# Side-chain changes in a nanobody against a 2-oxoglutarate dehydrogenase E2 component

The starting design was a nanobody (VHH) modelled against a sequence from the 2-oxoglutarate dehydrogenase E2 component (dihydrolipoamide succinyltransferase) of Nitrobacteraceae. All structures and binding outcomes were computed predictions, not measurements.

Target: MITQIHVPTISNAGPKLSVGRWFKRVGDPVTVQEPLVEIETDNVTHEIHAPVTGVLSQISVKAGASVECGMVLGNISLF

Starting nanobody: QVQLVESGGGLVQTGGSLRLSCAASGRISPNVYIGWFRQAPGKEREFVSSIARSELSVFYANSVKGRFTISRDNAKNTVYLQMNSLKAEDTAVYYCAAFKYPGLLGRNSEDVDYWGQGTQVTVSS

Predicted starting complex, target first:
């Protein structure tokens, strides 16, 4: 079972979004609600938290990369 | 229909910590973000942080990122703002706010549906 981590569909016209940093590495256990990754703009940081408990099995978009709403950032594999 | 009551403000020295609480009462829909704005004397209210009911979507103003942590206790319908490494520029009245659809880029005061009364935070050297 895999759960995807994605940039939320909430969007508006404005500055580009980018990945700030990942708080976890591939292979790390994660707990639901735990901070995983930052999405940054010029004045606000969006902290995305784990939707489920599991293992961060893939990072698809690395720190510093540009992203758009709806893009998949990585995967969590359930235990 | 929603009432917000802040607590936890006070006087603290630079580098210190405070924890603000916002107890929400009334009916809270799943779509509602609860968060914090602050207003220094002579300035407009500015966004600080917000959290969704699900606790999966959290926003911080870049000026407080890394120093402030927002959290939520769904059982108590209470939102907390842990403020660490406080600086003089953090001095303000802090207002709890509830709103449905914060924009991705920022949380602007015109979108707020409900305001609390405010709690004073003063950071002195």
């Amino acid at each position: 079972m895999i759960t995807q981590i994605h940039v939320p569909t909430i969007s508006n016209a404005g500055p580009k979004l980018s990945v700030g940093r990942w708080f976890k590495r591939v292979g790390d256990p994660v707990t639901v609600q735990e901070p995983l990754v930052e999405i940054e703009t010029d004045n606000v940081t969006h902290e995305i938290h784990a939707p489920v408990t599991g293992v961060l099995s893939q990072i698809s978009v690395k720190a510093g990369a540009s992203v758009e709403c709806g893009m998949v950032l990585g995967n969590i594999s359930l235990f | 229909q929603v009432q917000l009551v802040e607590s936890g403000g006070g006087l603290v020295q630079t580098g210190g910590s405070l924890r603000l609480s916002c107890a929400a009462s009334g009916r809270i829909s799943p779509n509602v973000y609860i968060g914090w704005f602050r207003q220094a004397p002579g300035k407009e209210r500015e966004f600080v942080s917000s959290i969704a009911r699900s606790e999966l979507s959290v926003f911080y103003a870049n000026s407080v990122k890394g120093r402030f942590t927002i959290s939520r206790d769904n059982a108590k319908n209470t939102v907390y703002l842990q403020m660490n490494s406080l600086k003089a520029e953090d001095t303000a009245v802090y207002y709890c706010a509830a709103f449905k659809y914060p924009g991705l880029l920022g949380r602007n005061s015109e979108d707020v549906d409900y305001w609390g009364q405010g709690t004073q935070v003063t950071v002195s050297s």

Numbering runs sequentially along each chain, without an antibody scheme. CDR2 and the adjoining framework lay along a target strand, with binder Leu56, Val58 and Tyr60 forming backbone hydrogen bonds to target His49, Glu47 and Thr45, respectively. Binder Ser57 and Phe59 met target His46. In the framework, Asn62 hydrogen-bonded along target Thr41 to Thr45, and Lys65 formed salt bridges with target Glu38 and Glu40. This design was the first running best.

## 1. Val58Tyr and Phe59His

Val58Tyr with Phe59His was predicted to bind far worse. Binder Val58 had rested against target Glu47, and Phe59 against target Val44 and His46, but the variant had no reliable placement. Added bulk at 58 or greater polarity at 59 may have disturbed the strand pairing.

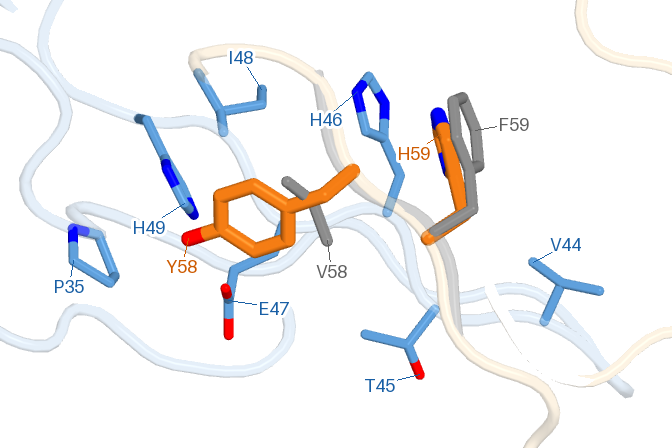
Val58Tyr and Phe59His overlaid on the earlier pose near target Val44, His46 and Glu47, with old side chains gray, new ones orange and target residues blue. Here and below, any dashes link polar atoms that lie close in one sampled model; the text follows the consensus of the predictions, so the two can differ.

## 2. Val58Asn and Leu104Ser

Combining Val58Asn with Leu104Ser gave a large predicted loss. The model could not settle on a binding arrangement. Leu104, in CDR3, had only grazed target Ser11 and Asn12, so suspicion fell more on position 58, where asparagine is less suited to a strand than valine.

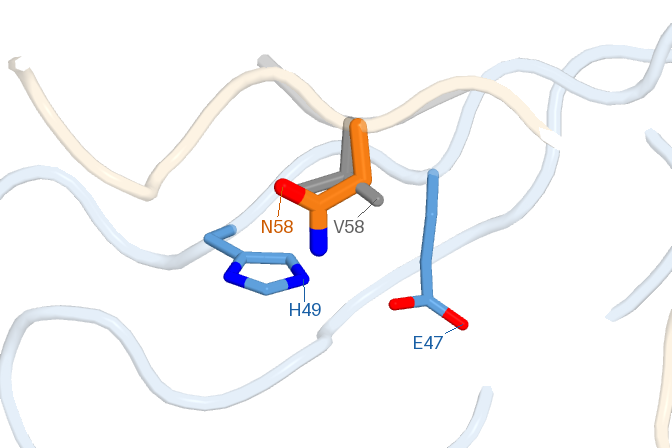
Val58Asn overlaid on the earlier pose beside target Glu47 and His49.

## 3. Ser57Thr and Leu105Tyr

The variant carrying Ser57Thr and Leu105Tyr underperformed badly in silico. Binder Ser57 had hydrogen-bonded to target His46, while Leu105 had merely brushed target Asn12. Both replacements added bulk, but no dependable pose emerged to show which caused trouble.

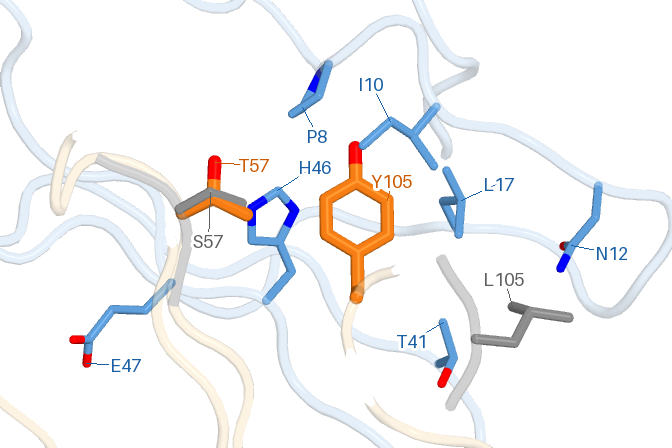
Ser57Thr and Leu105Tyr overlaid on the earlier pose near target Ile10, Asn12 and His46.

## 4. Glu55Ala

Glu55Ala was predicted to be beneficial and became the running best. Alanine gave up glutamate's packing on target Gln33 but kept the backbone hydrogen bond to target His49, and binder Leu104 now rested on target Asn12. Removing a flexible, charged side chain that formed no salt bridge may have lowered the cost of burying this spot.

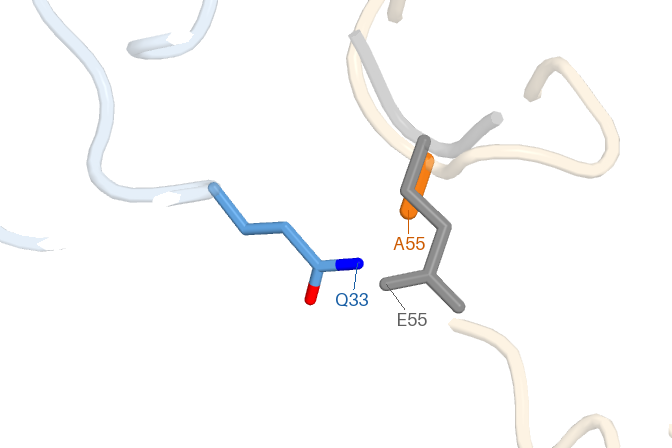
Glu55Ala beside target Gln33.

## 5. Leu56Val and Ser57Pro

With Leu56Val and Ser57Pro, the nanobody was far less likely to bind, by the model. No credible pose remained. Binder Leu56 had covered target Gln33, His49 and Pro51, and valine has less reach. Proline lacks the hydroxyl that Ser57 offered target His46 and could also have distorted the strand.

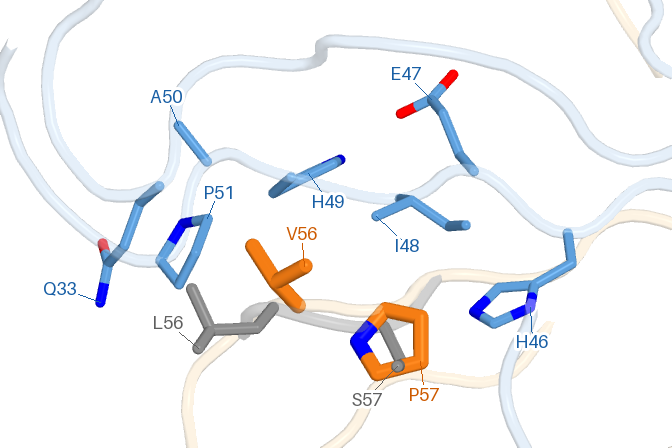
Leu56Val and Ser57Pro overlaid on the earlier pose near target Gln33, His46, His49 and Pro51.

## 6. Leu56Ile and Phe59Glu

Leu56Ile plus Phe59Glu was predicted to be strongly deleterious. Ile56 kept its backbone bond to target His49 but packed only on target Pro51. Glu59 hydrogen-bonded to target His46 while losing target Val44. New CDR3 contacts with target Ile10, Pro15 and His46 apparently did not compensate for the reduced nonpolar cover from CDR2.

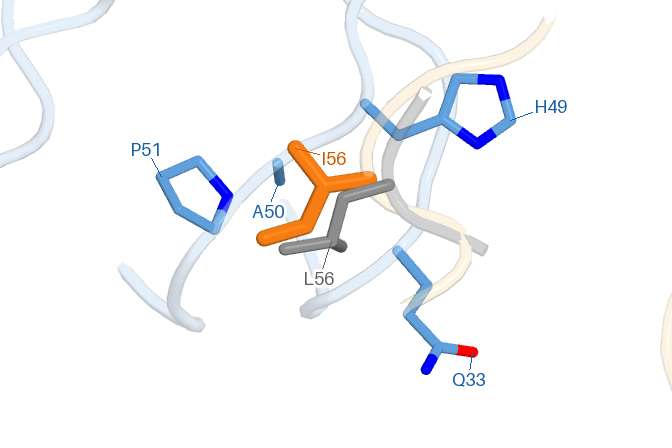
Leu56Ile near target Gln33, His49 and Pro51.

## 7. Ser54Asn and Phe59Val

Ser54Asn together with Phe59Val was predicted to bind worse. Position 54 retained its backbone hydrogen bond to target Gln33. Val59 still touched target Val44 and His46, but binder Ser57 no longer packed on that histidine. The smaller side chain at 59 may have supported this patch less well.

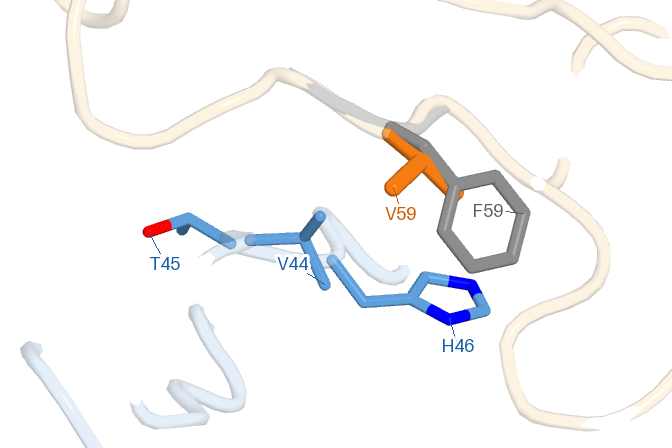
Phe59Val beside target Val44, Thr45 and His46.

## 8. Leu105Tyr and Arg107Phe

Leu105Tyr with Arg107Phe outperformed the running best in silico and replaced it. Where Leu105 had rested on target Thr41, tyrosine spread across target Ile10, Gly14, Pro15, Leu17 and Cys69, a largely nonpolar surface suited to an aromatic ring. Phe107 kept arginine's contact with target Val44, and binder Leu104 moved from target Asn12 to His46. Since Tyr105 also appeared in variant 3, the loss there may have stemmed from Ser57Thr, although the backgrounds differed.

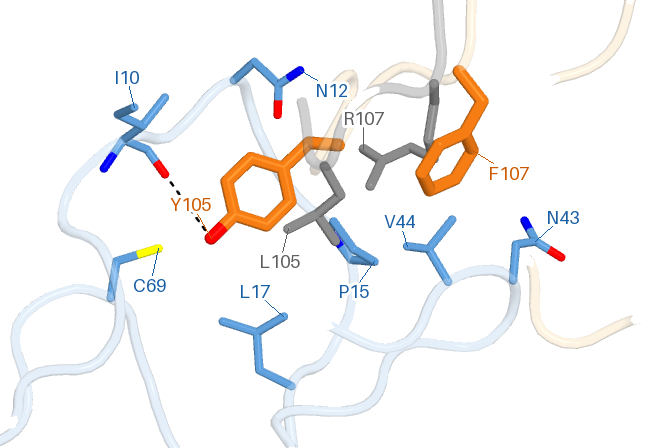
Leu105Tyr and Arg107Phe near target Ile10, Pro15, Leu17 and Val44, with the old binder overlaid on the new pose.

## 9. Leu56Phe and Phe59Tyr

A variant with Leu56Phe and Phe59Tyr brought a predicted loss. Phe56 added target Val32 to leucine's partners, and Tyr59 still lay on target Val44 and His46, while binder Leu104 left that histidine. These contacts did not clearly explain the decline.

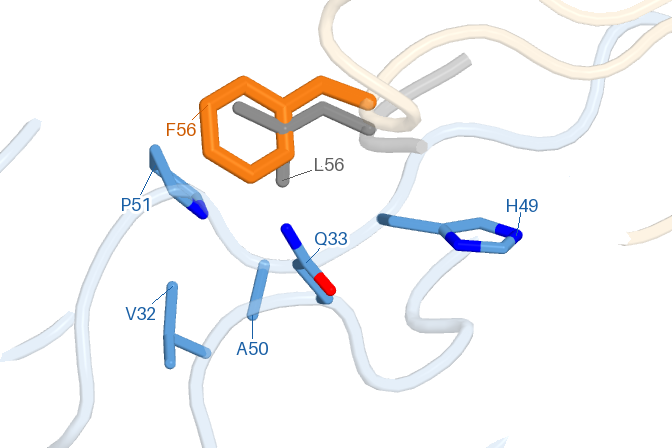
Leu56Phe near target Val32, Gln33 and Pro51.

## 10. Val58Asp

Val58Asp alone made the nanobody much less likely to bind, by the model. Valine had paired with the backbone of target Glu47 and leaned on target His49, whereas the variant found no convincing pose. Aspartate favors strands poorly and would bring a negative charge close to that glutamate, either of which could explain the loss.

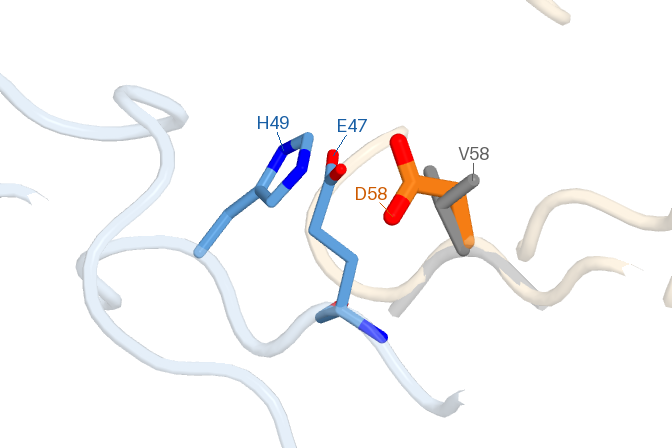
Val58Asp overlaid on the earlier pose beside target Glu47 and His49.

## 11. Leu56Asn and Tyr105Ser

Pairing Leu56Asn with Tyr105Ser was predicted to bind much worse. Asn56 retained the backbone bond to target His49 but lost the packing on target Gln33 and Pro51. Ser105 left the surface around target Pro15 and only skimmed target Asn12. Two nonpolar contact patches were thus lost together, probably accounting for the decline.

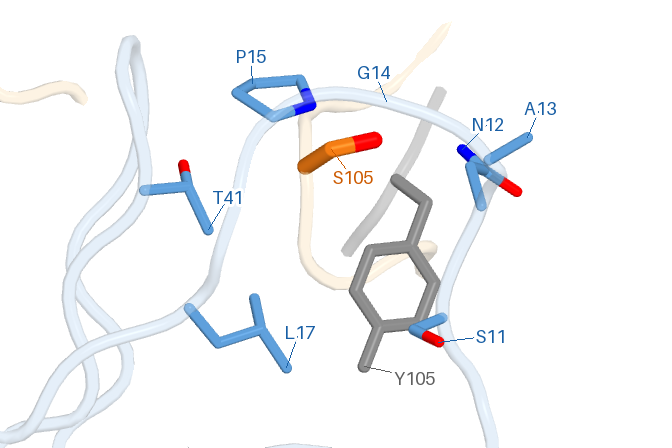
Tyr105Ser near target Asn12, Pro15 and Leu17.

## 12. Ser54Asp

Ser54Asp was predicted to be roughly neutral and was not carried forward. The hydrogen bond to target Gln33 persisted, as expected for one made through the binder's backbone. This tolerance suggested that Phe59Val was the likelier cause of the loss in variant 7.

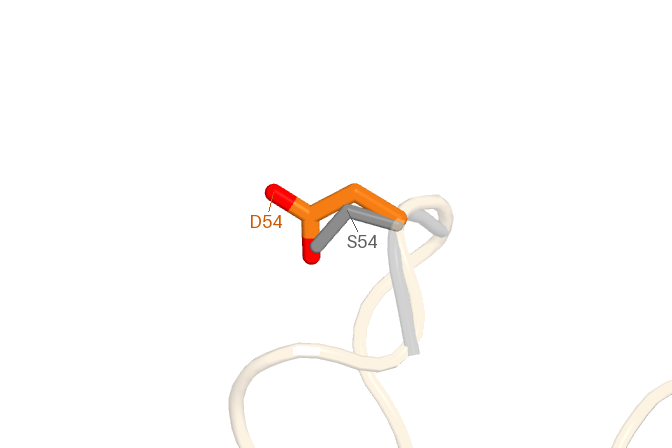
Ser54Asp, with no target residue near enough to be drawn.

## 13. Phe107Val

Phe107Val performed about as well as the running best in silico, and phenylalanine was retained. Valine made no consistent target contact, so the ring's packing on target Val44 appeared dispensable. This pointed toward Tyr105 for the gain in variant 8, though removing arginine might also have helped.

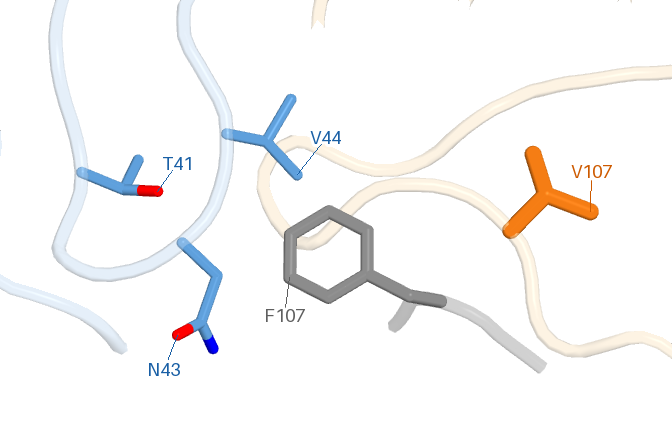
Phe107Val near target Thr41, Asn43 and Val44.

## 14. Phe59Leu

The single change Phe59Leu produced a large predicted loss. Leucine still met target Val44 and His46, while binder Tyr105 lost target Leu17. Hydrophobicity alone seemed insufficient at 59, and phenylalanine's flat ring may have fitted the histidine better.

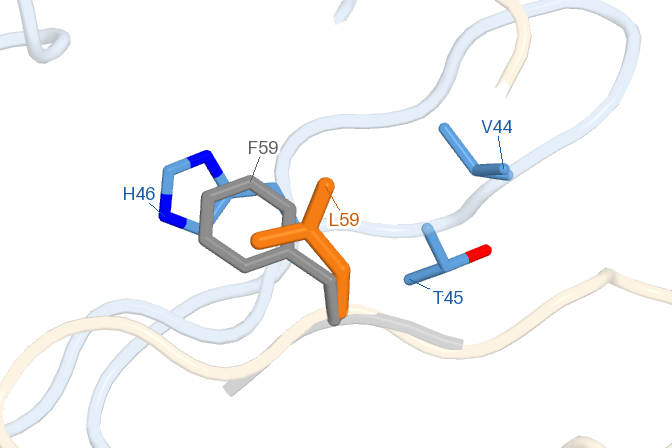
Phe59Leu beside target Val44, Thr45 and His46.

## 15. Val58Ile and Tyr105Trp

Val58Ile with Tyr105Trp underperformed in silico. Ile58 reproduced valine's contacts. Trp105 kept target Ile10 and Pro15 but exchanged target Gly14, Leu17 and Cys69 for Ile39, Thr41 and His46, and binder Leu104 lost that histidine. Extra bulk at either position may have worsened the fit.

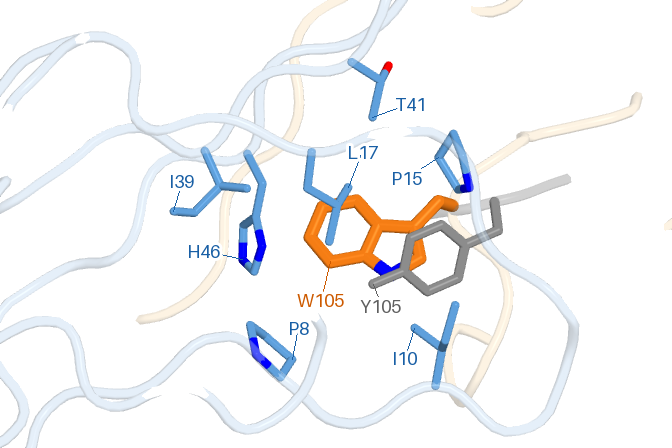
Tyr105Trp near target Ile10, Pro15, Leu17, Ile39 and His46.

## 16. Val58Ala and Leu104Asp

Val58Ala with Leu104Asp was predicted to bind better and became the running best. Ala58 kept the backbone bond to target Glu47 but no longer touched target His49, and binder Tyr60 now packed on that glutamate. Asp104 gave up leucine's contacts with target Pro8 and His46, only grazing target Ile10 and Pro15. Binder Tyr105 now hydrogen-bonded to target His46, perhaps because leucine had made room. Neither change was tested alone.

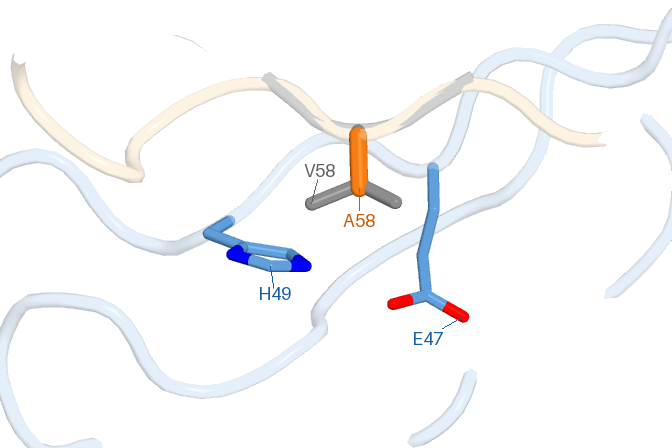
Val58Ala beside target Glu47 and His49.

## 17. Asp104Thr and Tyr105Phe

Asp104Thr combined with Tyr105Phe was predicted to be highly deleterious. Tyr105 had lain on target Ile10, Pro15, Leu17, Thr41 and His46, whereas both new residues merely brushed target Asn12. Binder Lys65 also lost its salt bridge to target Glu38. The tyrosine hydroxyl may have held the ring in place through target His46, although an effect of Thr104 could not be excluded.

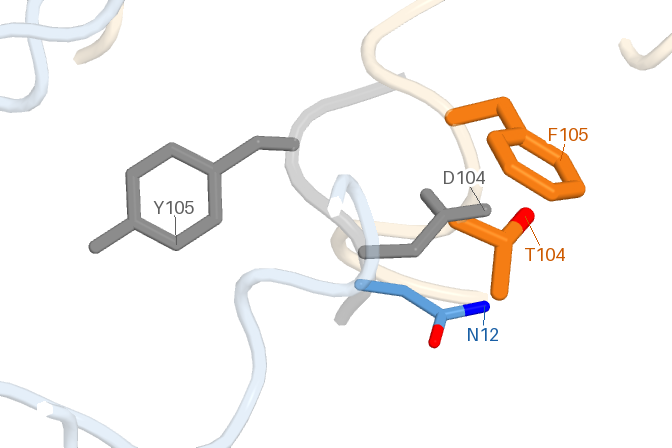
Asp104Thr and Tyr105Phe near target Asn12, with the old binder overlaid on the new pose.

## Final design and target preferences

Variant 16 was the overall best, carrying Glu55Ala, Val58Ala, Leu104Asp, Leu105Tyr and Arg107Phe. It was predicted to bind far better than the starting design, with a confidently modelled interface.

Final nanobody: QVQLVESGGGLVQTGGSLRLSCAASGRISPNVYIGWFRQAPGKEREFVSSIARSALSAFYANSVKGRFTISRDNAKNTVYLQMNSLKAEDTAVYYCAAFKYPGDYGFNSEDVDYWGQGTQVTVSS

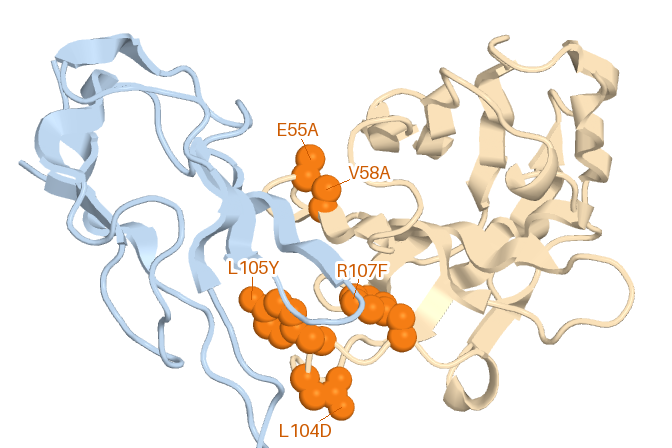
The final complex, with the target pale blue, the binder pale orange and side chains that differ from the start as orange spheres.

The predictions favored a binder that paired its backbone with target Thr45, Glu47 and His49 through positions 60, 58 and 56. Framework Asn62 and Lys65, never varied, supplied hydrogen bonds and salt bridges beside this strand. Binder Phe59 on target His46 was preferred over every replacement, including leucine alone. Tyr105 was favored for covering target Ile10, Pro15 and Leu17 while hydrogen-bonding to target His46. Binder Leu56, on target Gln33 and Pro51, and Ser57, on target His46, also appeared worth keeping, although they were changed only alongside other residues.

Small nonpolar side chains suited the binder elsewhere, with alanine at 55 and alanine or valine at 58. Position 54 tolerated aspartate, 107 did not need a ring, and 104 needed little target contact. The predictions argued against aspartate at 58 and, less directly, against asparagine or bulkier residues there, threonine or proline at 57, and any of the tested replacements for Tyr105.